# Designing an antibody Fv against an aphid MADF domain-containing protein

Target, a MADF domain-containing protein from Aphidinae (possibly one domain of it): MASKLVFSPSEDEILIQEVQANSILYDLADANYKNIIMKDSIWTEISLKIGKSVDDTKKRWKNIRDSYSKNKRKPGTGSAATKKKWNFAPHLGFLDRVEYE

Starting Fv: VH: EVQLVESGGGLVQPGGSLRLSCAASGFTVSSNAMHWVRQATGKGLEWVSGISIIGNTYYPDSVKGRFTISRENAKNSLYLQMNSLRAGDTAVYYCARFRVSSSKVPIGTDVWGQGTTVTVSS VL: DIQMTQSPSTLSASVGDRVTITCRASQSITDFLAWYQQKPGKAPKLLIYKASSLHSGVPSRFSGSGSGTEFTLTISSLQPDDFATYYCKQNGLYQTFGQGTKVEIK

Here is the predicted structure of the unmutated complex.
């Protein structure tokens, strides 16, 4: 039986806020970007705050980030492939600075 | 051997302050999350503070704004600064190490000190 | 804030009995649950983490089960050393203990 990734809207909000607050997780310019031990500690704290495994938390973040990137490429779009990910698009603008590096 | 030893407990008047110390041996404080847990006589356990590996601090509402957890890496020690003490803060205070397994599962507080007693009384 | 409720508060048992203690979380904590044993005048001792994983050096008569909001600690055959108070704790960022279950000699 394959596990399903189930995050509530409030859990997604916490996840997005915590990643935004920790540039080490996404910003190549962060001095500690390659510091695996520090990144693992931060992911562990986020997982404890949400109450989900580190693996599931990372997988959910990847899903949110990938969906944001796909939706950014659509010309003139107002449509979303999945309803949950569209709800968070206004909060993901901090990723635009990383993508222009 | 892994050991935690608390000190600094005592009798203090309401509104007073006290600083608890916890000396660690056999492991590095800065490489672990560390917690303070208290227990009033005849009562249950209550978590009152944590400090993460990266130095973030956490408190329940009952002590937030009054208690400050800190660590001093050079002395391999953990501290709890307690201000504006109340009768309800009377308890044995334990320091403890919080562990996460190599598979990133929270184990919890696996090493505890012997406790130090704080009495808040007029 | 996640509330942890244990039952029963006190339990009378004889050596050899099967003892079951329950713990309920006010919201899902997945399997982020630990069980502790405490004897008078002593610090707590970790028994079980991840709801069902036995901590090093803990006798195999102790077992845990559950996930989500409902959890149990079972002692399959109570020994004299097992008369103590037992606590569950959710292992999230802000820790919460259950109120405790005292296991007394009958």
């Amino acid at each position: 039986m394959a596990s399903k990734l189930v995050f509530s809207p409030s859990e997604d909000e916490i996840l997005i806020q915590e990643v935004q607050a920790n540039s080490i997780l996404y910003d190549l310019a962060d001095a500690n970007y390659k510091n695996i031990i520090m990144k693992d500690s931060i992911w562990t704290e986020i997982s404890l705050k949400i109450g989900k495994s580190v693996d599931d938390t990372k997988k959910r973040w990847k899903n949110i980030r990938d969906s944001y990137s796909k939706n950014k490429r659509k010309p003139g779009t107002g449509s979303a492939a999945t309803k949950k990910k569209w709800n968070f698009a206004p909060h993901l603008g901090f990723l635009d600075r990383v993508e222009y590096e | 051997e892994v050991q935690l030893v608390e000190s600094g407990g005592g009798l203090v008047q309401p509104g007073g302050s006290l600083r608890l110390s916890c000396a660690a041996s056999g492991f590095t404080v800065s490489s672990n999350a560390m917690h303070w847990v208290r227990q009033a006589t005849g009562k249950g356990l209550e978590w009152v503070s944590g400090i993460s590996i990266i130095g973030n601090t956490y408190y329940p509402d009952s002590v937030k704004g009054r208690f400050t957890i800190s660590r001093e890496n050079a002395k391999n020690s953990l501290y709890l600064q307690m201000n504006s003490l109340r009768a309800g803060d009377t308890a044995v205070y334990y320091c403890a190490r919080f562990r996460v397994s190599s598979s990133k599962v929270p184990i919890g507080t696996d090493v505890w000190g012997q406790g130090t007693t704080v009495t808040v009384s007029s | 804030d996640i509330q942890m409720t244990q039952s029963p508060s006190t339990l009378s048992a004889s050596v050899g009995d099967r003892v079951t203690i329950t713990c309920r979380a006010s919201q899902s904590i997945t399997d982020f649950l630990a069980w502790y044993q405490q004897k008078p005048g002593k610090a707590p001792k970790l028994l079980i983490y991840k709801a069902s994983s036995l901590h090093s050096g803990v006798p195999s008569r102790f077992s845990g089960s559950g996930s989500g909001t409902e959890f149990t600690l079972t002692i399959s055959s109570l020994q004299p050393d097992d008369f103590a108070t037992y606590y569950c704790k959710q292992n999230g960022l802000y820790q919460t203990f259950g109120q405790g279950t005292k296991v007394e000699i009958k």

The site is mostly helical. It offers acidic E45, hydrophobic M38, I42 and L48, and a short loop, G51 to S53, leading into V54 and D55.

Binder residues carry the prefix H: (heavy chain) or L: (light chain) and are numbered sequentially along each chain; target residues have no prefix. All structures and binding outcomes here are computed predictions, not measurements. Each round modifies the reference, the best design so far.

## Round 1

In CDR-H3, H:K104 forms a salt bridge with D40 and rests against V54. In CDR-L1, L:T30 hydrogen-bonds to the G51 backbone. What follows from K to G at position H:104 with T to N at position L:30?

Result: The variant outperforms the start in silico and becomes the reference. H:G104 and H:S103 make backbone-to-backbone hydrogen bonds with V54 and D55, respectively, while L:N30 keeps the G51 bond and adds one to E11. H:N56 gains packing against E45, and H:F98 against L48. Glycine may let the backbones approach, though neither substitution is tested alone.

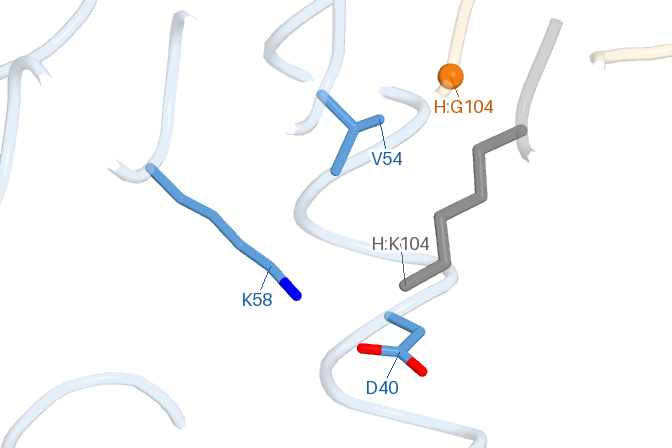
K to G at position H:104 near D40, V54 and K58, with the old side chain gray, the new orange and target residues blue. Here and below, any dashes link polar atoms that lie close in one sampled model; only those that persist from model to model count as bonds in the text.

## Round 2

H:Y58 in CDR-H2 lies against E45 and hydrogen-bonds to it. L:L93 in CDR-L3 contacts L48 and K49, sharing a backbone hydrogen bond with L48. How does Y to F at position H:58 fare alongside L to N at position L:93?

Result: It underperforms badly in silico, with no reliable binding pose. Losing the tyrosine hydroxyl or putting a polar amide beside L48 could each be responsible.

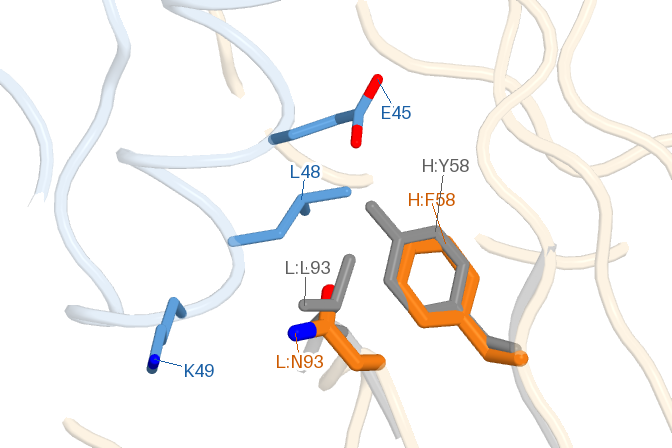
L to N at position L:93 and Y to F at position H:58, overlaid on the earlier pose by E45, L48 and K49.

## Round 3

What does L to D at position L:93 do alone, replacing the leucine that meets L48 and K49?

Result: The reference far outperforms it in silico, and the variant cannot be placed with confidence. Despite the nearby positive K49, a short, charged side chain probably suits the surface of L48 poorly.

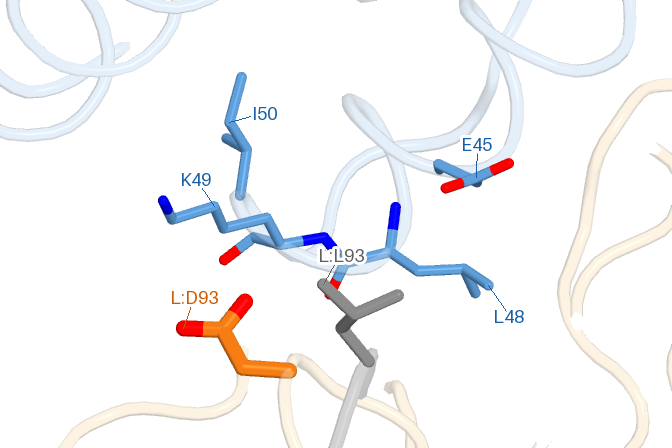
L to D at position L:93, overlaid on the earlier pose by E45, L48, K49 and I50.

## Round 4

H:N56 in CDR-H2 touches and hydrogen-bonds to E45, while L:N30 bonds to E11 and the G51 backbone. What happens with N to S at both positions, H:56 and L:30?

Result: The pair underperforms by a wide margin in silico. H:S56 still bonds to E45, but L:S30 only grazes G51. H:I53 gains contact with S41, while H:F98 and L:F32 leave L48 and H:S103 loses D55. Serine may be too short to span E11 and G51, although H:S56 could contribute too.

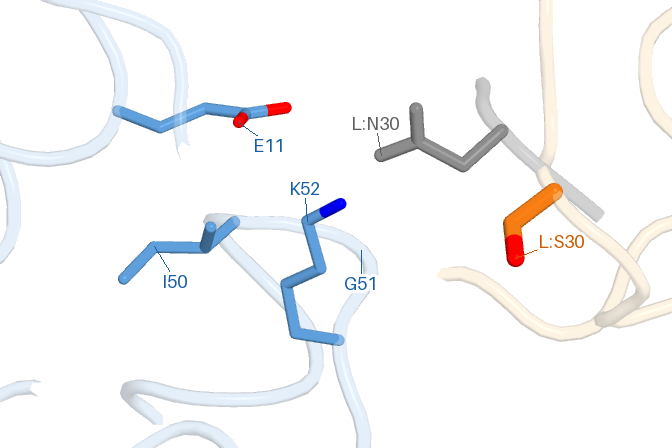
N to S at position L:30, with E11, I50, G51 and K52.

## Round 5

H:Y58 bonds to E45, and H:S103 bonds through its backbone to D55. What is the effect of Y to L at position H:58 plus S to N at position H:103?

Result: This design strongly underperforms in silico and has no dependable pose. Leucine's side chain cannot hydrogen-bond to E45, a plausible cause that cannot be separated from the other substitution.

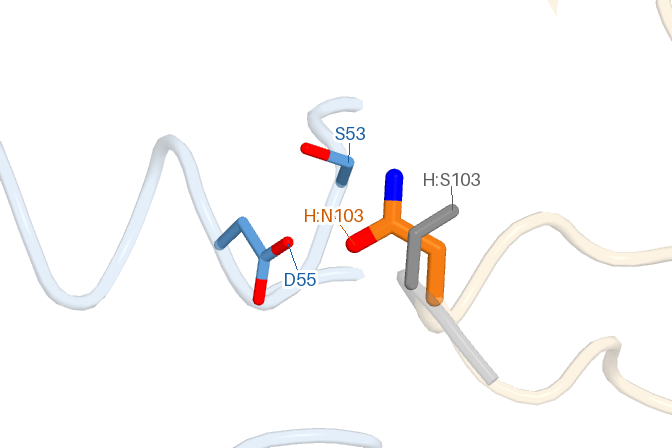
S to N at position H:103, beside S53 and D55.

## Round 6

H:N56 engages E45, and H:G104 pairs with the V54 backbone. How does the design respond to N to D at position H:56 and G to S at position H:104?

Result: In silico it underperforms heavily, and its placement is uncertain. Aspartate may repel E45, and serine may also disturb the backbone pairing.

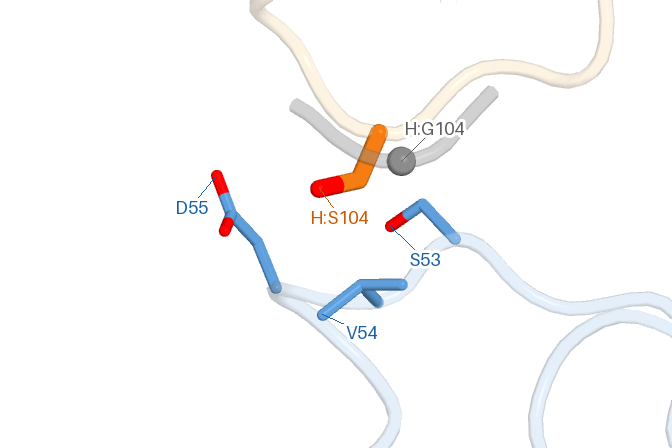
G to S at position H:104, overlaid on the earlier pose by S53, V54 and D55.

## Round 7

H:S52 in CDR-H2 touches and bonds to E45; L:F32 in CDR-L1 covers L48, G51 and K52. What comes of S to K at position H:52 with F to I at position L:32?

Result: The variant greatly underperforms in silico, and no convincing pose emerges. Lysine might crowd the residues around E45 despite its complementary charge, and isoleucine lacks the ring's broad face.

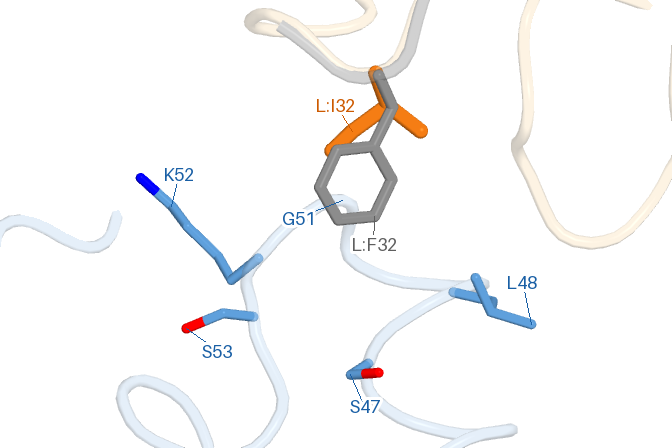
F to I at position L:32, overlaid on the earlier pose by L48, G51 and K52.

## Round 8

What if the ring lying across L48, G51 and K52 is the only thing replaced, by F to R at position L:32?

Result: Arginine underperforms markedly in silico. The pose shifts, and L:R32 retains only L48. H:I53 meets S41, but H:S52 loses its packing with E45, H:F98 leaves L48 and the bond from H:S103 to D55 breaks. The flat aromatic ring probably helps seat the binder against this loop.

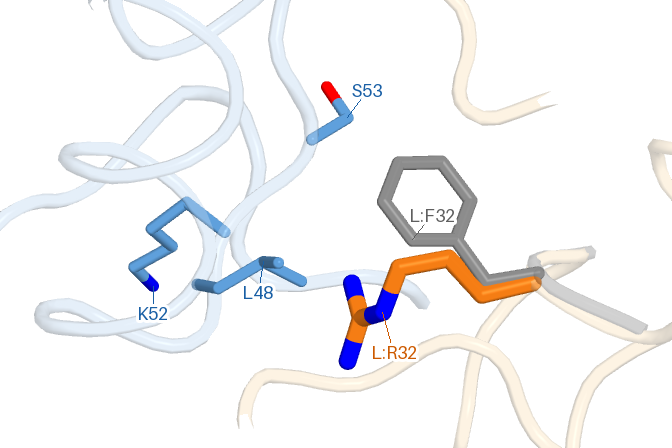
F to R at position L:32 near L48, K52 and S53, with the old binder overlaid on the new pose.

## Round 9

H:S103 and H:G104 pair with the backbones of D55 and V54. Where do S to D at position H:103 and G to L at position H:104 leave the design?

Result: It roughly ties in silico, so the reference stays. Both backbone bonds disappear, H:D103 has no lasting contact, and H:F98 leaves L48. New packing may compensate: H:L104 lies against D40 and V54, and H:I53 against S41.

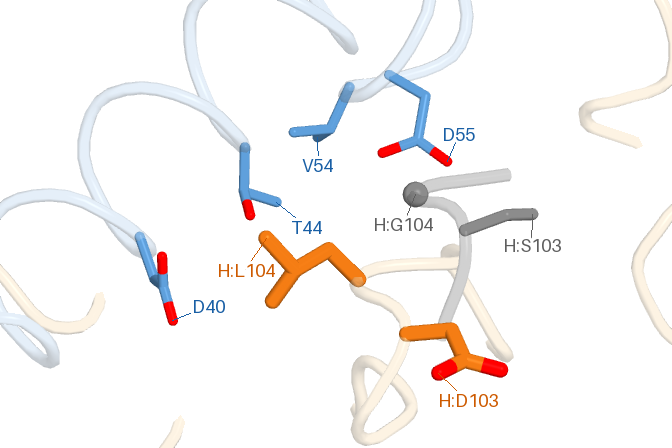
G to L at position H:104 and S to D at position H:103, with D40, T44, V54 and D55.

## Round 10

H:I54 in CDR-H2 sits against M38, S41 and I42, and L:L93 against L48 and K49. How do I to K at position H:54 and L to F at position L:93 perform together?

Result: They underperform severely in silico, leaving the pose unresolved. A charge on a largely hydrophobic patch may be costly, or phenylalanine may be too bulky for leucine's place.

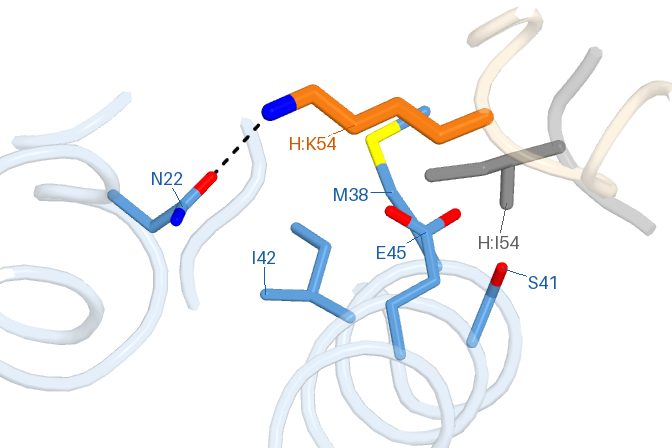
I to K at position H:54, with M38, S41, I42 and E45.

## Round 11

H:S52 bonds to E45, and H:F98 in CDR-H3 leans on L48. What follows from S to G at position H:52 and F to K at position H:98?

Result: The reference outperforms this pair by far in silico, and no trustworthy pose is found. Removing a hydroxyl near E45 and bringing a charge toward L48 are both plausible causes.

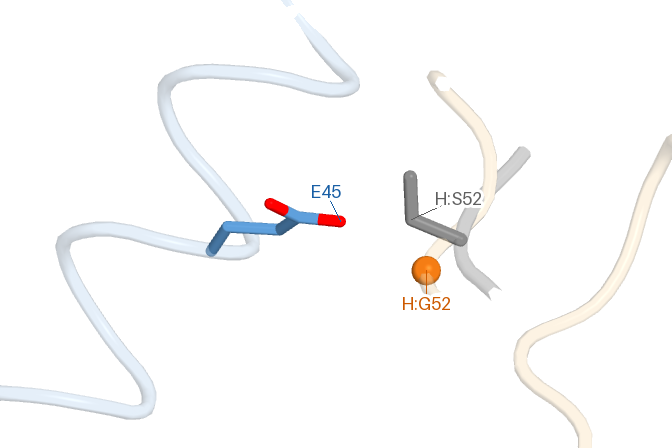
S to G at position H:52, beside E45.

## Round 12

H:A33 in CDR-H1 makes no consistent target contact, and H:I53 in CDR-H2 only brushes S41. What do A to M at position H:33 and I to V at position H:53 do?

Result: Together they outperform the reference in silico, and both carry forward. H:M33 reaches L48, while H:V53 still just skims S41. Added hydrophobic packing from methionine is the likelier explanation, though it is not isolated.

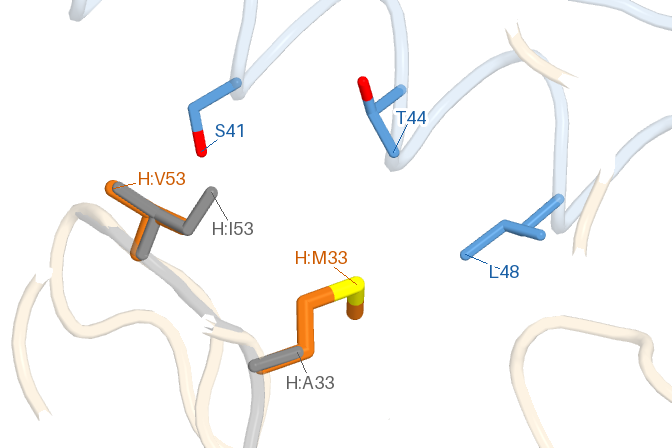
A to M at position H:33 and I to V at position H:53, with S41, T44 and L48.

## Round 13

H:N56 rests on E45 and hydrogen-bonds to it. How does N to K at position H:56 compare?

Result: Lysine outperforms asparagine in silico, giving a new reference. H:K56 forms a salt bridge with E45, which H:S52 no longer contacts. L:N30 adds a bond to the I50 backbone and packs against G51. The charge pairing appears to outweigh the lost serine contacts.

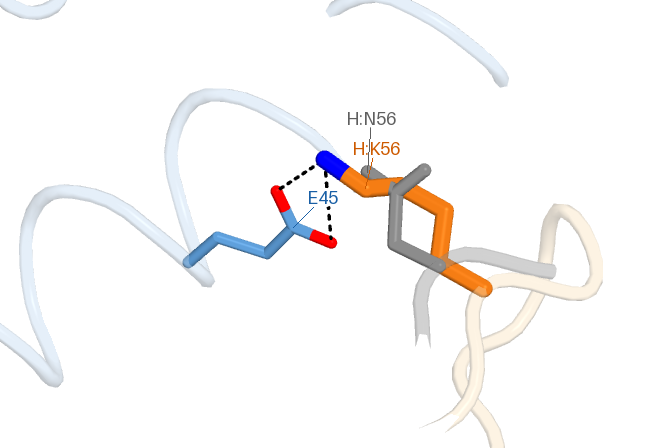
N to K at position H:56, beside E45.

## Round 14

H:G104 shares a backbone hydrogen bond with V54. What does one added methyl group do, in G to A at position H:104?

Result: Alanine underperforms sharply in silico. It touches V54 and H:S52 regains E45, but the backbone bonds to V54 and D55 vanish. The methyl seems to disrupt that pairing without supplying the compensating packing seen with leucine in round 9.

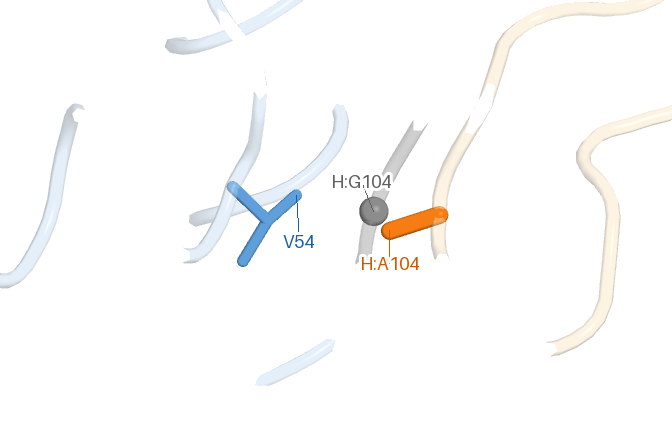
G to A at position H:104, beside V54.

## Round 15

H:K56 holds the E45 salt bridge, and H:G104 the V54 backbone bond. What happens with K to S at position H:56 and G to Y at position H:104?

Result: In silico the combination underperforms by a large margin. H:S56 and H:S52 hydrogen-bond to E45, while H:Y104 bonds to D40 and packs against it and V54. H:I54 trades M38 and S41 for E45, and H:S103 loses D55. The new contacts apparently cannot replace the salt bridge and backbone pairing together.

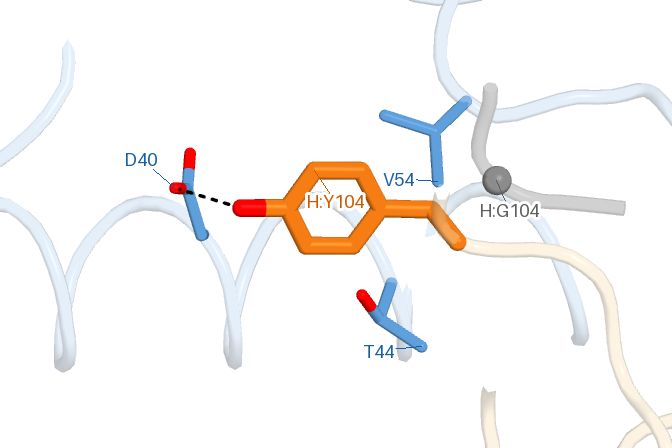
G to Y at position H:104, with D40, T44 and V54.

## The resulting design

The best design overall comes from round 13: VH: EVQLVESGGGLVQPGGSLRLSCAASGFTVSSNMMHWVRQATGKGLEWVSGISVIGKTYYPDSVKGRFTISRENAKNSLYLQMNSLRAGDTAVYYCARFRVSSSGVPIGTDVWGQGTTVTVSS VL: DIQMTQSPSTLSASVGDRVTITCRASQSINDFLAWYQQKPGKAPKLLIYKASSLHSGVPSRFSGSGSGTEFTLTISSLQPDDFATYYCKQNGLYQTFGQGTKVEIK

It carries H:M33, H:V53, H:K56, H:G104 and L:N30. It far outperforms the start in silico, and its interface is predicted with moderate confidence.

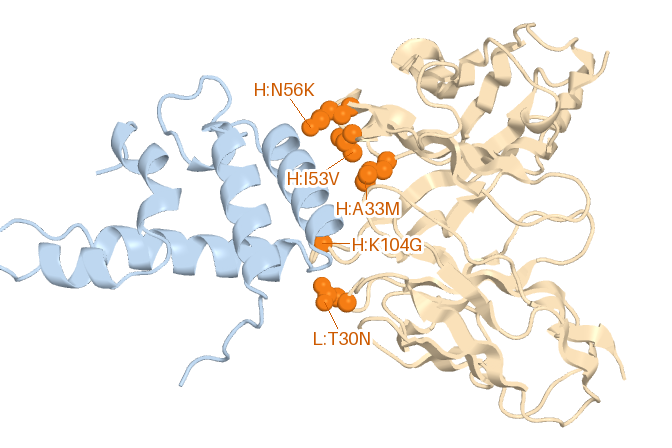
The whole final complex, target pale blue and binder pale orange, with side chains that differ from the start as orange spheres.

## What this target wants

The predictions favor hydrophobic side chains around L48: H:M33, H:F98, H:P106, leucine at L:93, and an aromatic ring at L:32 that also covers G51 and K52. Nonpolar H:I54 extends the packing to M38 and S41.

At E45 they favor a positive charge from H:K56 and a hydrogen-bond donor from H:Y58. The amide of L:N30 links E11 to the I50 and G51 backbones, and glycine at H:104 appears to let H:103 and H:104 pair with the D55 and V54 backbones.

They argue against charge at L:32 or L:93 and against alanine at H:104, where leucine, accompanied by H:D103, only breaks even. With less certainty, because the substitutions come in pairs, they also disfavor an acid facing E45, lysine at H:52, H:54 or H:98, serine at L:30, and loss of the H:Y58 hydroxyl.